The target was an HMA domain-containing protein from the Asgard group.

Target sequence: MTKKIQLEISGMSCNGCAASIGRALNQLEGIKEAEASYPKGSVTITFNEKTVSKEKIIETIEGLGYGVKRRNNLLRR

Starting antibody Fv, numbered sequentially along each chain: VH: QVQLVQSGAEVKKPGSSVKVSCKASGGTIKVKVYSWVRQAPGQGLEWMGRILVVAGFPNYAQKFQGRVTITADESTSTAYMELSSLRSEDTAVYYCASHLVGGGRGGVILAIWGQGTMVTVSS VL: DIQMTQSPSSLSASVGDRVTITCRASQGISSYLAWYQQKPGKAPKLLIYDASTLYTGVPSRFSGSGSGTDFTFTISSLQPEDIATYYCQQGRSLPATFGGGTKVEIK

Co-folded model of the target and the binder:
Amino acid sequence: MTKKIQLEISGMSCNGCAASIGRALNQLEGIKEAEASYPKGSVTITFNEKTVSKEKIIETIEGLGYGVKRRNNLLRR
Amino acid sequence: QVQLVQSGAEVKKPGSSVKVSCKASGGTIKVKVYSWVRQAPGQGLEWMGRILVVAGFPNYAQKFQGRVTITADESTSTAYMELSSLRSEDTAVYYCASHLVGGGRGGVILAIWGQGTMVTVSS
Amino acid sequence: DIQMTQSPSSLSASVGDRVTITCRASQGISSYLAWYQQKPGKAPKLLIYDASTLYTGVPSRFSGSGSGTDFTFTISSLQPEDIATYYCQQGRSLPATFGGGTKVEIK
Repeated sequence: MTKKIQLEISGMSCNGCAASIGRALNQLEGIKEAEASYPKGSVTITFNEKTVSKEKIIETIEGLGYGVKRRNNLLRR
Repeated sequence: QVQLVQSGAEVKKPGSSVKVSCKASGGTIKVKVYSWVRQAPGQGLEWMGRILVVAGFPNYAQKFQGRVTITADESTSTAYMELSSLRSEDTAVYYCASHLVGGGRGGVILAIWGQGTMVTVSS
Repeated sequence: DIQMTQSPSSLSASVGDRVTITCRASQGISSYLAWYQQKPGKAPKLLIYDASTLYTGVPSRFSGSGSGTDFTFTISSLQPEDIATYYCQQGRSLPATFGGGTKVEIK
């Protein structure tokens, strides 16, 4: 039931931004580990799929005001 | 466009609690983040806290930690702010606001505001 | 907490004047600054975010600039409907914090 994903994040402008994302995600029930990297512009999340969805993870990041690269936006917009 | 409609004015005694509601309506995009901001008569604006609706956990300004509870009900598109142990200095207009999200910069940007709820605390 | 110092606290100008309001953060906030207009008895209204980006529907006579700690809000040609109190707000760090406000009046 444990899954590991990496999400590409836009708007992460410093290590403090990365820390904020990590703190918010690690407060969610079902997150085993979340680590954001400002140099990479990404976050890596290990989570229990029964407890938390990928959608909830993405919406949490977006609620902090950051963008998450999901799909080719040219086809969707 | 999304509109935020707040519950009506309240008169409270010191030591009691108040719970203000903020209902989002209109528009096709659900509100993802609410903040609460208050303004005492003749004074400036003071941010109290926010809630990330889907995550279900709030962040509070330290000044209000322990007295404020911010919640959201996603099914009714309604956010709530409860302030306990009221004192006369809590007399203010309380606003909810929805954040401008997306665009990829992060941060607090308060795009849509409710009409405000006057809370008067007096003996 | 990041303190926001806004000046002046009030000003009076003629219709058509260029009006400038400044805002200083106690520590760097990059460009995480918004400007709001509030008329008496009304909720604040977002004018500018990210220091210089006009919010949708906001007239082009309003502008903002700055980065780091020093920010400026300008009304290029003051109109009668611009009588209001203006607030800056940093949104980089929680708690979000506002400047003390600038009351703008017509002479």

Nothing was tested in the laboratory, and all structures and effects on binding are computed predictions.

In the first step, heavy-chain V33L+V54I was predicted to produce looser binding than the starting design. Val33 in CDR-H1 had rested against target Gly63, while Val54 in CDR-H2 had touched target Lys56 and Glu59 and made a backbone hydrogen bond to Lys56. Both substitutions added bulk, but with no reliable pose for the variant, neither could be singled out. The starting design remained the current lead.

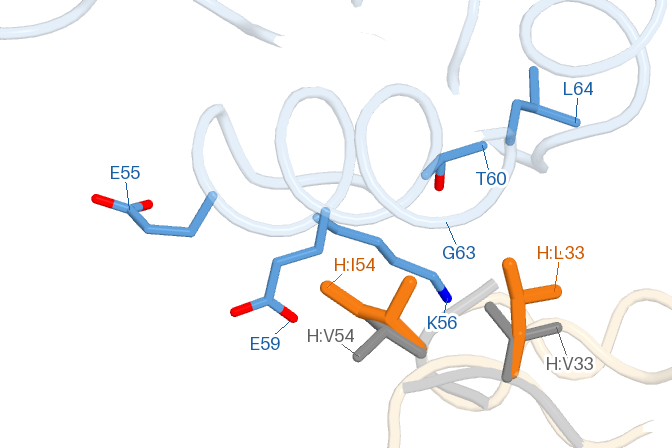
Heavy-chain V33L+V54I overlaid on the earlier pose near target Lys56, Glu59 and Gly63, with old side chains gray, new ones orange and target residues blue. Each close-up shows one of several predicted models, with close polar atoms joined by dashes; the text follows the consensus of the predictions, so the two can differ.

With heavy-chain V54I+G106L, the binder was predicted to grip the target far better. Ile54 lost the hydrogen bond but extended its packing to target Thr60. In CDR-H3, Leu106 traded glycine's backbone bond with target Gly65 for packing against target Tyr66. The pose shifted: heavy-chain Arg50 gained a hold on target Leu64, while heavy-chain Lys32 lost its salt bridge to target Glu62. Added hydrophobic contact may have outweighed the lost polar bonds. Both substitutions were carried forward.

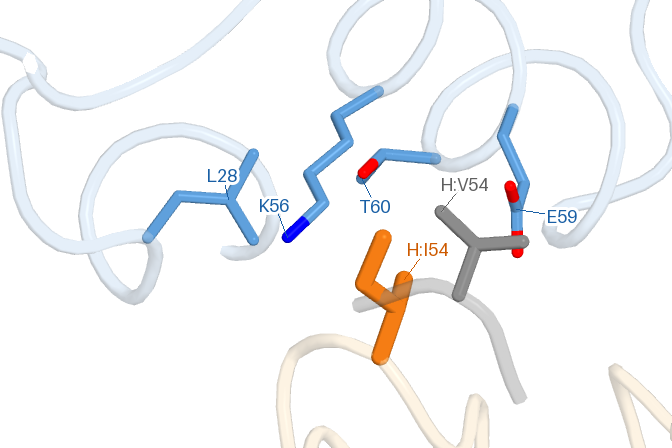
Heavy-chain V54I beside target Leu28, Lys56, Glu59 and Thr60.

Heavy-chain R105H + light-chain Y32P seemed to hurt predicted binding, and the current lead stood. Arg105 had no stable contact, Tyr32 only grazed target Gly11, and neither replacement engaged the target. Heavy-chain Ile54 and Val101 lost contact with target Thr60 and Gly63, respectively, suggesting an indirect effect on the loops.

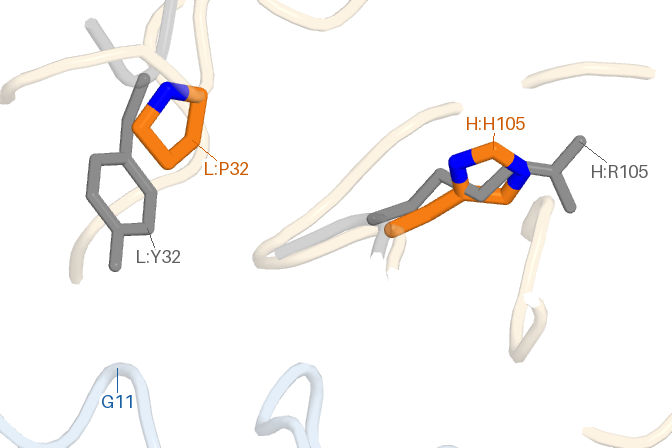
Heavy-chain R105H + light-chain Y32P, with target Gly11.

The predicted effect of heavy-chain R50G+G102A was a large decrease in binding, so the pair was dropped. Arg50 in CDR-H2 had lain against target Leu64 and hydrogen-bonded to its backbone, which glycine has no side chain to do. Gly102 had only brushed target Glu62. Losing arginine was a plausible cause, though no dependable pose emerged to show it.

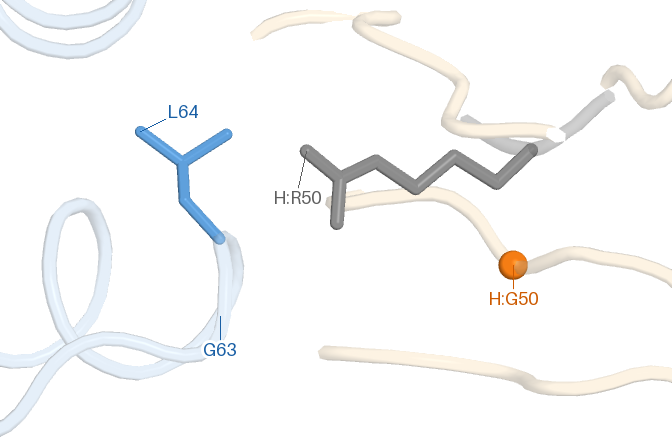
Heavy-chain R50G beside target Gly63 and Leu64.

Heavy-chain I54V+F57N gave much looser predicted binding than the current lead and was discarded, with its placement uncertain. Ile54 had covered target Lys56, Glu59 and Thr60, and Phe57, also in CDR-H2, had covered target Arg23, Ala24 and Leu64. Shortening one side chain and swapping the other's ring for a small amide probably left too little packing surface.

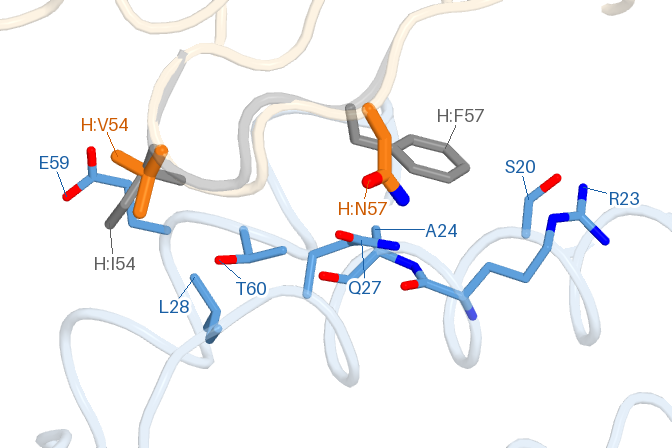
Heavy-chain I54V+F57N overlaid on the earlier pose near target Arg23, Ala24, Glu59 and Thr60.

With heavy-chain R50Y+R105M, the modelled grip was far worse, and neither substitution was kept. No trustworthy pose remained. Since Arg105 had no lasting contact, suspicion again fell on Arg50, whose long, flexible reach to the backbone of target Leu64 would be hard for tyrosine to copy.

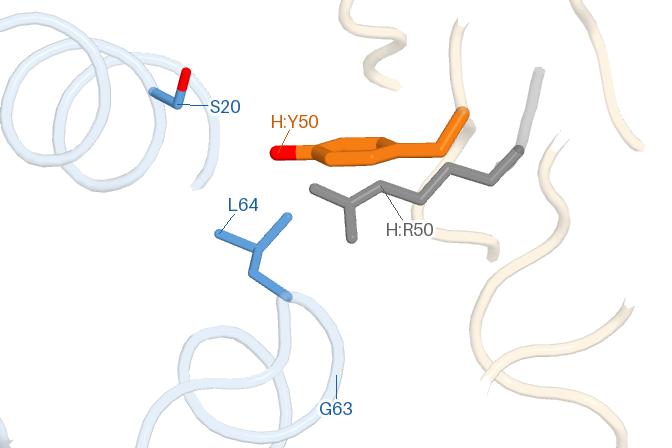
Heavy-chain R50Y near target Ser20, Gly63 and Leu64.

Heavy-chain A55P+G107A appeared to hurt predicted binding badly and was set aside. Ala55 had skimmed target Ala24, Gln27 and Leu28, and Gly107 had made a backbone-to-backbone hydrogen bond with target Gly65. Both substitutions restrict backbone angles, so either might have distorted its loop, but the model settled on no clear pose.

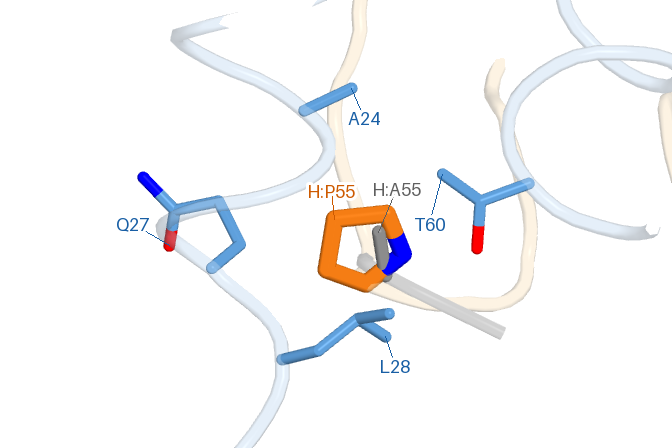
Heavy-chain A55P overlaid on the earlier pose near target Ala24, Gln27 and Leu28.

For heavy-chain V33T+I54R, the prediction was a steep fall in binding, with no credible pose, and the current lead was retained. Threonine kept the shape of Val33, which had touched target Gly63. Arginine was the greater departure, putting a long, positive side chain where Ile54 had fitted against target Lys56, Glu59 and Thr60.

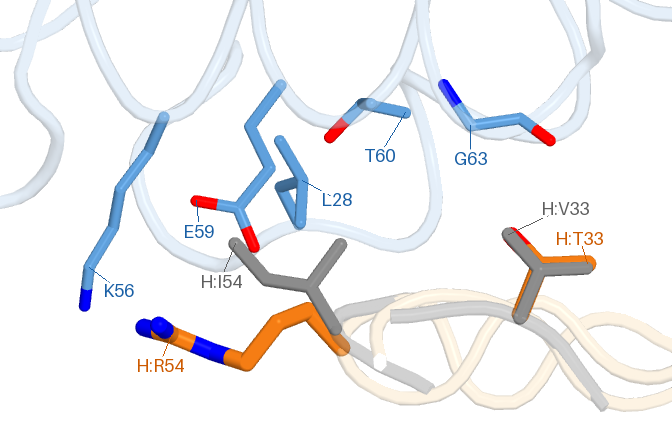
Heavy-chain V33T+I54R overlaid on the earlier pose near target Lys56, Glu59, Thr60 and Gly63.

Heavy-chain G102S+L106E was expected to loosen binding greatly and was not adopted. The pose was unresolved, but glutamate would be a poor match for the ring of target Tyr66, where Leu106 had packed. Serine might also have constrained CDR-H3 at Gly102, on the fringe of target Glu62.

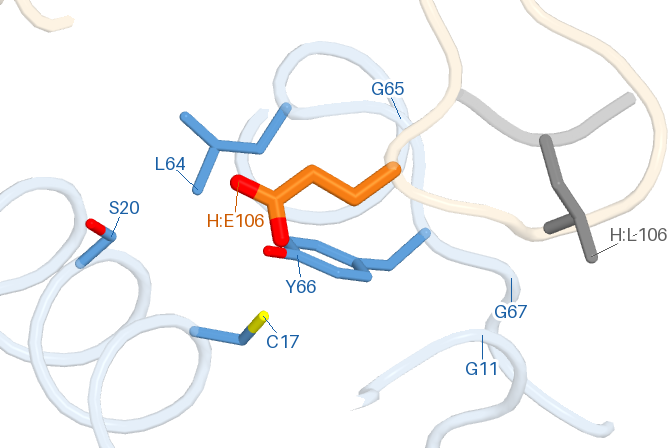
Heavy-chain L106E overlaid on the earlier pose near target Gly65, Tyr66 and Gly67.

With heavy-chain I29L + light-chain S30N, the predicted grip was much worse, and the pair was rejected. Neither original residue had touched the target consistently, and the variant could not be placed reliably, so the contacts did not explain this result.

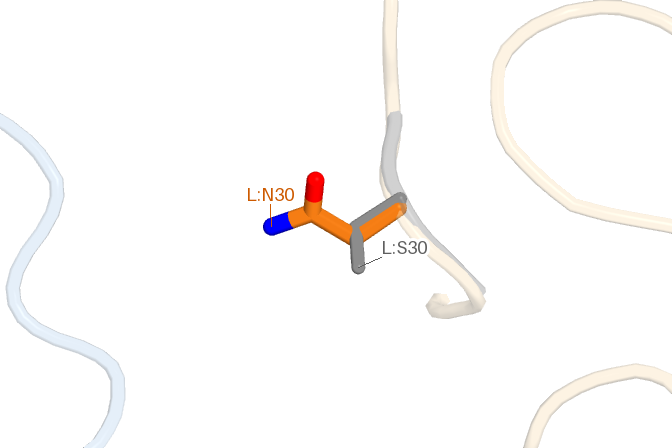
Light-chain S30N overlaid on the earlier pose, with no target residue near enough to draw.

Heavy-chain L52V+F57Y seemed to help predicted binding. Tyr57 kept the ring's packing on target Arg23, Ala24 and Leu64, reached target Gln27 and added a hydrogen bond to Arg23. The smaller Val52 gave up target Thr60 but still met target Gly63 and Leu64. The new hydroxyl offered a likely explanation, although the substitutions were not tried separately. This variant became the current lead.

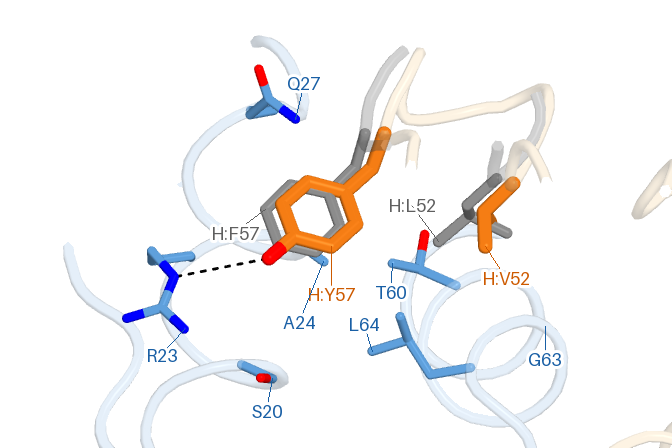
Heavy-chain L52V+F57Y beside target Arg23, Ala24, Gln27, Gly63 and Leu64.

The computed effect of heavy-chain K32V+H99N was a large decrease in binding, leaving the current lead unchanged. Lys32 had leaned on target Glu59, whereas His99 in CDR-H3 had no persistent contact. Without a convincing pose, a lost contact could not be told apart from a disturbed loop.

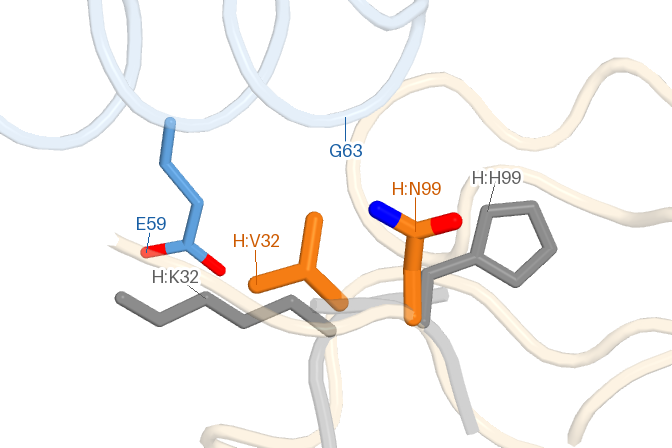
Heavy-chain K32V+H99N overlaid on the earlier pose near target Glu59 and Gly63.

Heavy-chain Y57S + light-chain Y32F produced far looser predicted binding and was abandoned, its pose undefined. Light-chain Tyr32 had only skirted target Gly11. Serine at heavy-chain position 57 kept a hydroxyl but lacked the ring that had carried it to target Arg23 and covered the neighbouring surface, probably the greater loss.

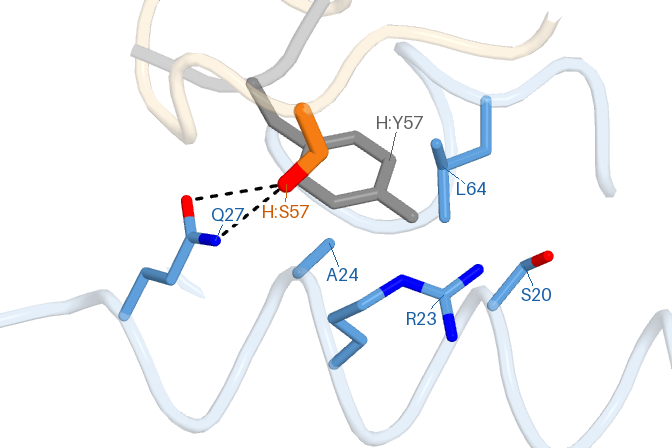
Heavy-chain Y57S near target Arg23, Ala24, Gln27 and Leu64.

With heavy-chain K32V+V33T, the binder was predicted to grip better, and both substitutions joined the current lead. Val32 still packed against target Glu59. Thr33 preserved valine's contact with target Gly63 and added a hydrogen bond to its backbone, suggesting that a hydroxyl without extra bulk suited this spot. Each substitution had appeared in a losing pair, so those losses now pointed toward their partners, H99N and I54R, though the background had also changed.

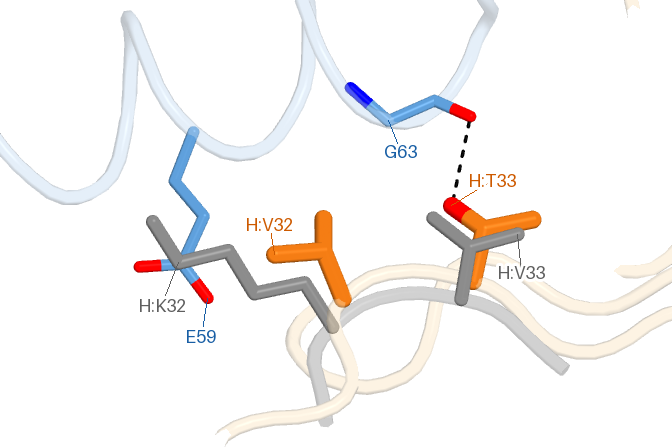
Heavy-chain K32V+V33T beside target Glu59 and Gly63.

Heavy-chain K30D+V101K seemed to hurt severely in the model and was not kept. Lys30 in CDR-H1 had formed a salt bridge with target Glu59, which aspartate would be expected to repel. Val101 had packed against target Glu62, and lysine's opposite charge did not rescue the pair. No firm pose was found.

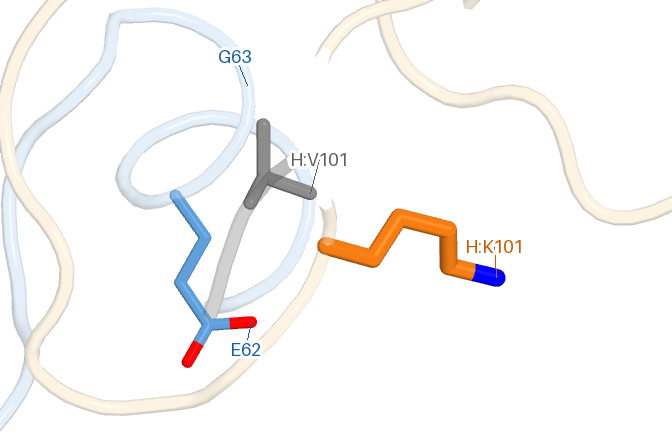
Heavy-chain V101K overlaid on the earlier pose near target Glu62 and Gly63.

For heavy-chain I54F+N59Y, predicted binding decreased, and the current lead stayed. Phe54 retained target Leu28 and Lys56 but lost target Glu59 and Thr60, while Tyr59 lost asparagine's faint touch on target Leu64. Heavy-chain Arg50 also released Leu64. Target Lys56 gained a salt bridge with heavy-chain Glu74 but came close to the like charge of heavy-chain Lys30. The larger rings may have unseated CDR-H2.

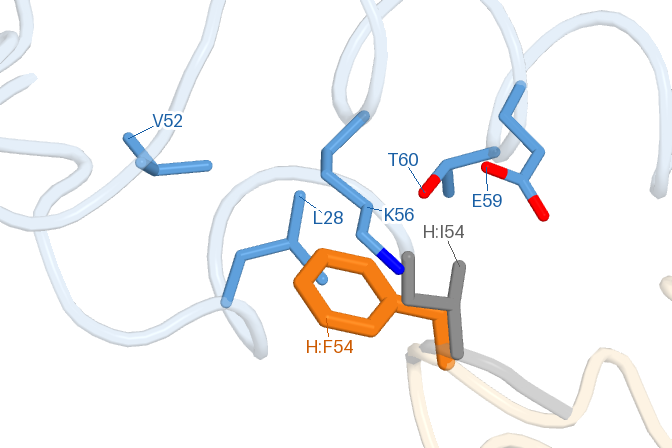
Heavy-chain I54F beside target Leu28, Lys56, Glu59 and Thr60.

Heavy-chain A55L + light-chain Y32S gave much looser predicted binding and was discarded. Leu55 packed against target Ala24, Thr60 and Leu64, but heavy-chain Tyr57 lost its bond to target Arg23, and heavy-chain Thr33 and Ile54 lost packing on target Gly63 and Glu59, respectively. Leucine may have made its contacts by displacing its neighbours. Light-chain Ser32 lacked even tyrosine's slight contact with target Gly11.

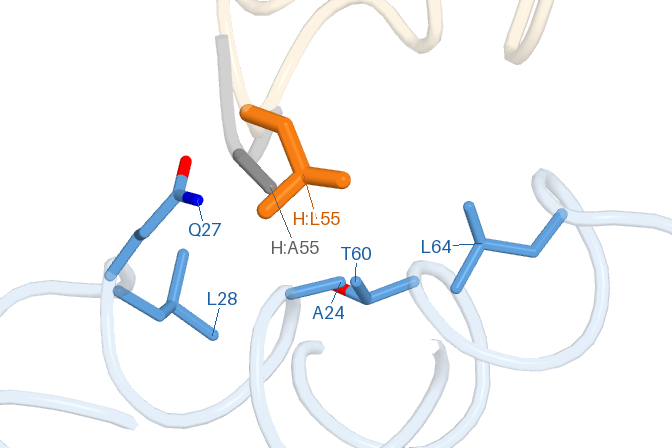
Heavy-chain A55L beside target Ala24, Thr60 and Leu64.

With heavy-chain Y57R+V101M, the predicted grip was far worse, no clear pose formed, and neither substitution was retained. Arginine replaced the ring that had covered target Arg23, Ala24 and Leu64, and would likely repel Arg23. Methionine also lengthened the side chain facing target Glu62.

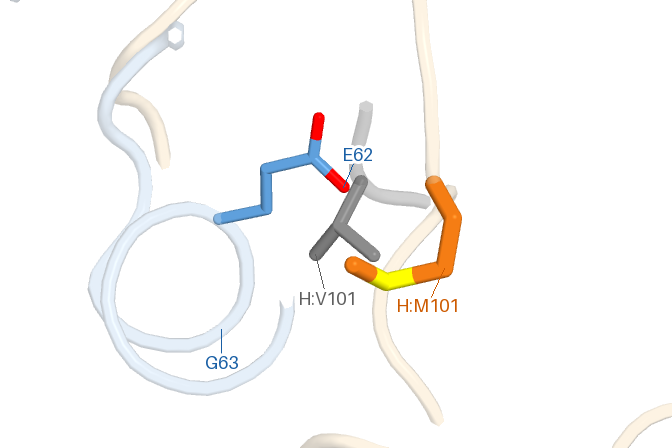
Heavy-chain V101M overlaid on the earlier pose near target Glu62 and Gly63.

The best design overall carried heavy-chain K32V+V33T+L52V+V54I+F57Y+G106L. It was predicted to bind far better than the starting design, with a confidently modelled interface.

Final sequence: VH: QVQLVQSGAEVKKPGSSVKVSCKASGGTIKVVTYSWVRQAPGQGLEWMGRIVVIAGYPNYAQKFQGRVTITADESTSTAYMELSSLRSEDTAVYYCASHLVGGGRLGVILAIWGQGTMVTVSS VL: DIQMTQSPSSLSASVGDRVTITCRASQGISSYLAWYQQKPGKAPKLLIYDASTLYTGVPSRFSGSGSGTDFTFTISSLQPEDIATYYCQQGRSLPATFGGGTKVEIK

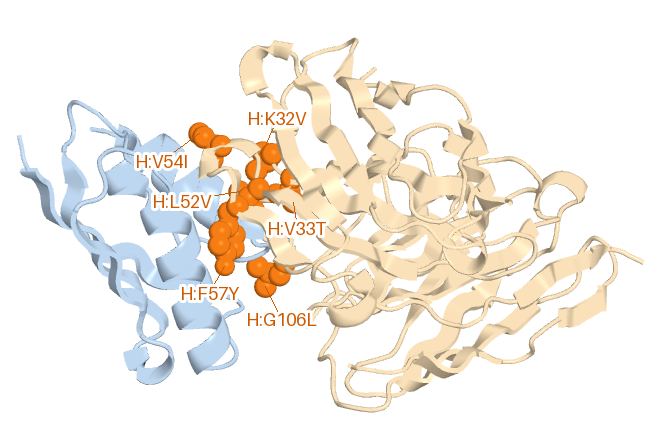
The final complex, with the target pale blue, the binder pale orange and side chains that differ from the start as orange spheres.

The predictions favored a binder whose heavy chain closely covered the target's helical surface and the loop from Gly65 to Tyr66. In CDR-H2, they favored Ile54 against target Leu28, Lys56, Glu59 and Thr60, a compact Val52 against target Gly63 and Leu64, and an aromatic ring with a hydroxyl at position 57 for target Arg23 and Ala24. Hydrogen bonds to the target backbone came from heavy-chain Thr33 to Gly63, Arg50 to Leu64 and Gly107 to Gly65. Target Glu59 was met by the positive charge of heavy-chain Lys30 and by Val32, while hydrophobic heavy-chain Val101 and Leu106 rested on target Glu62 and Tyr66.

The predictions disfavored heavy-chain variants that removed Arg50 or the ring at 57, put charge at 54 or 106, reversed the charge at 30, or added bulk beyond threonine at 33, isoleucine at 54 or alanine at 55. Variants that altered the CDR-H3 glycines at 102 and 107 also fared poorly, as did some changing only residues with little target contact. Because every step paired two substitutions, these preferences remained inferences, but they pointed toward modest additions of packing or hydrogen bonding that left neighbouring contacts largely intact.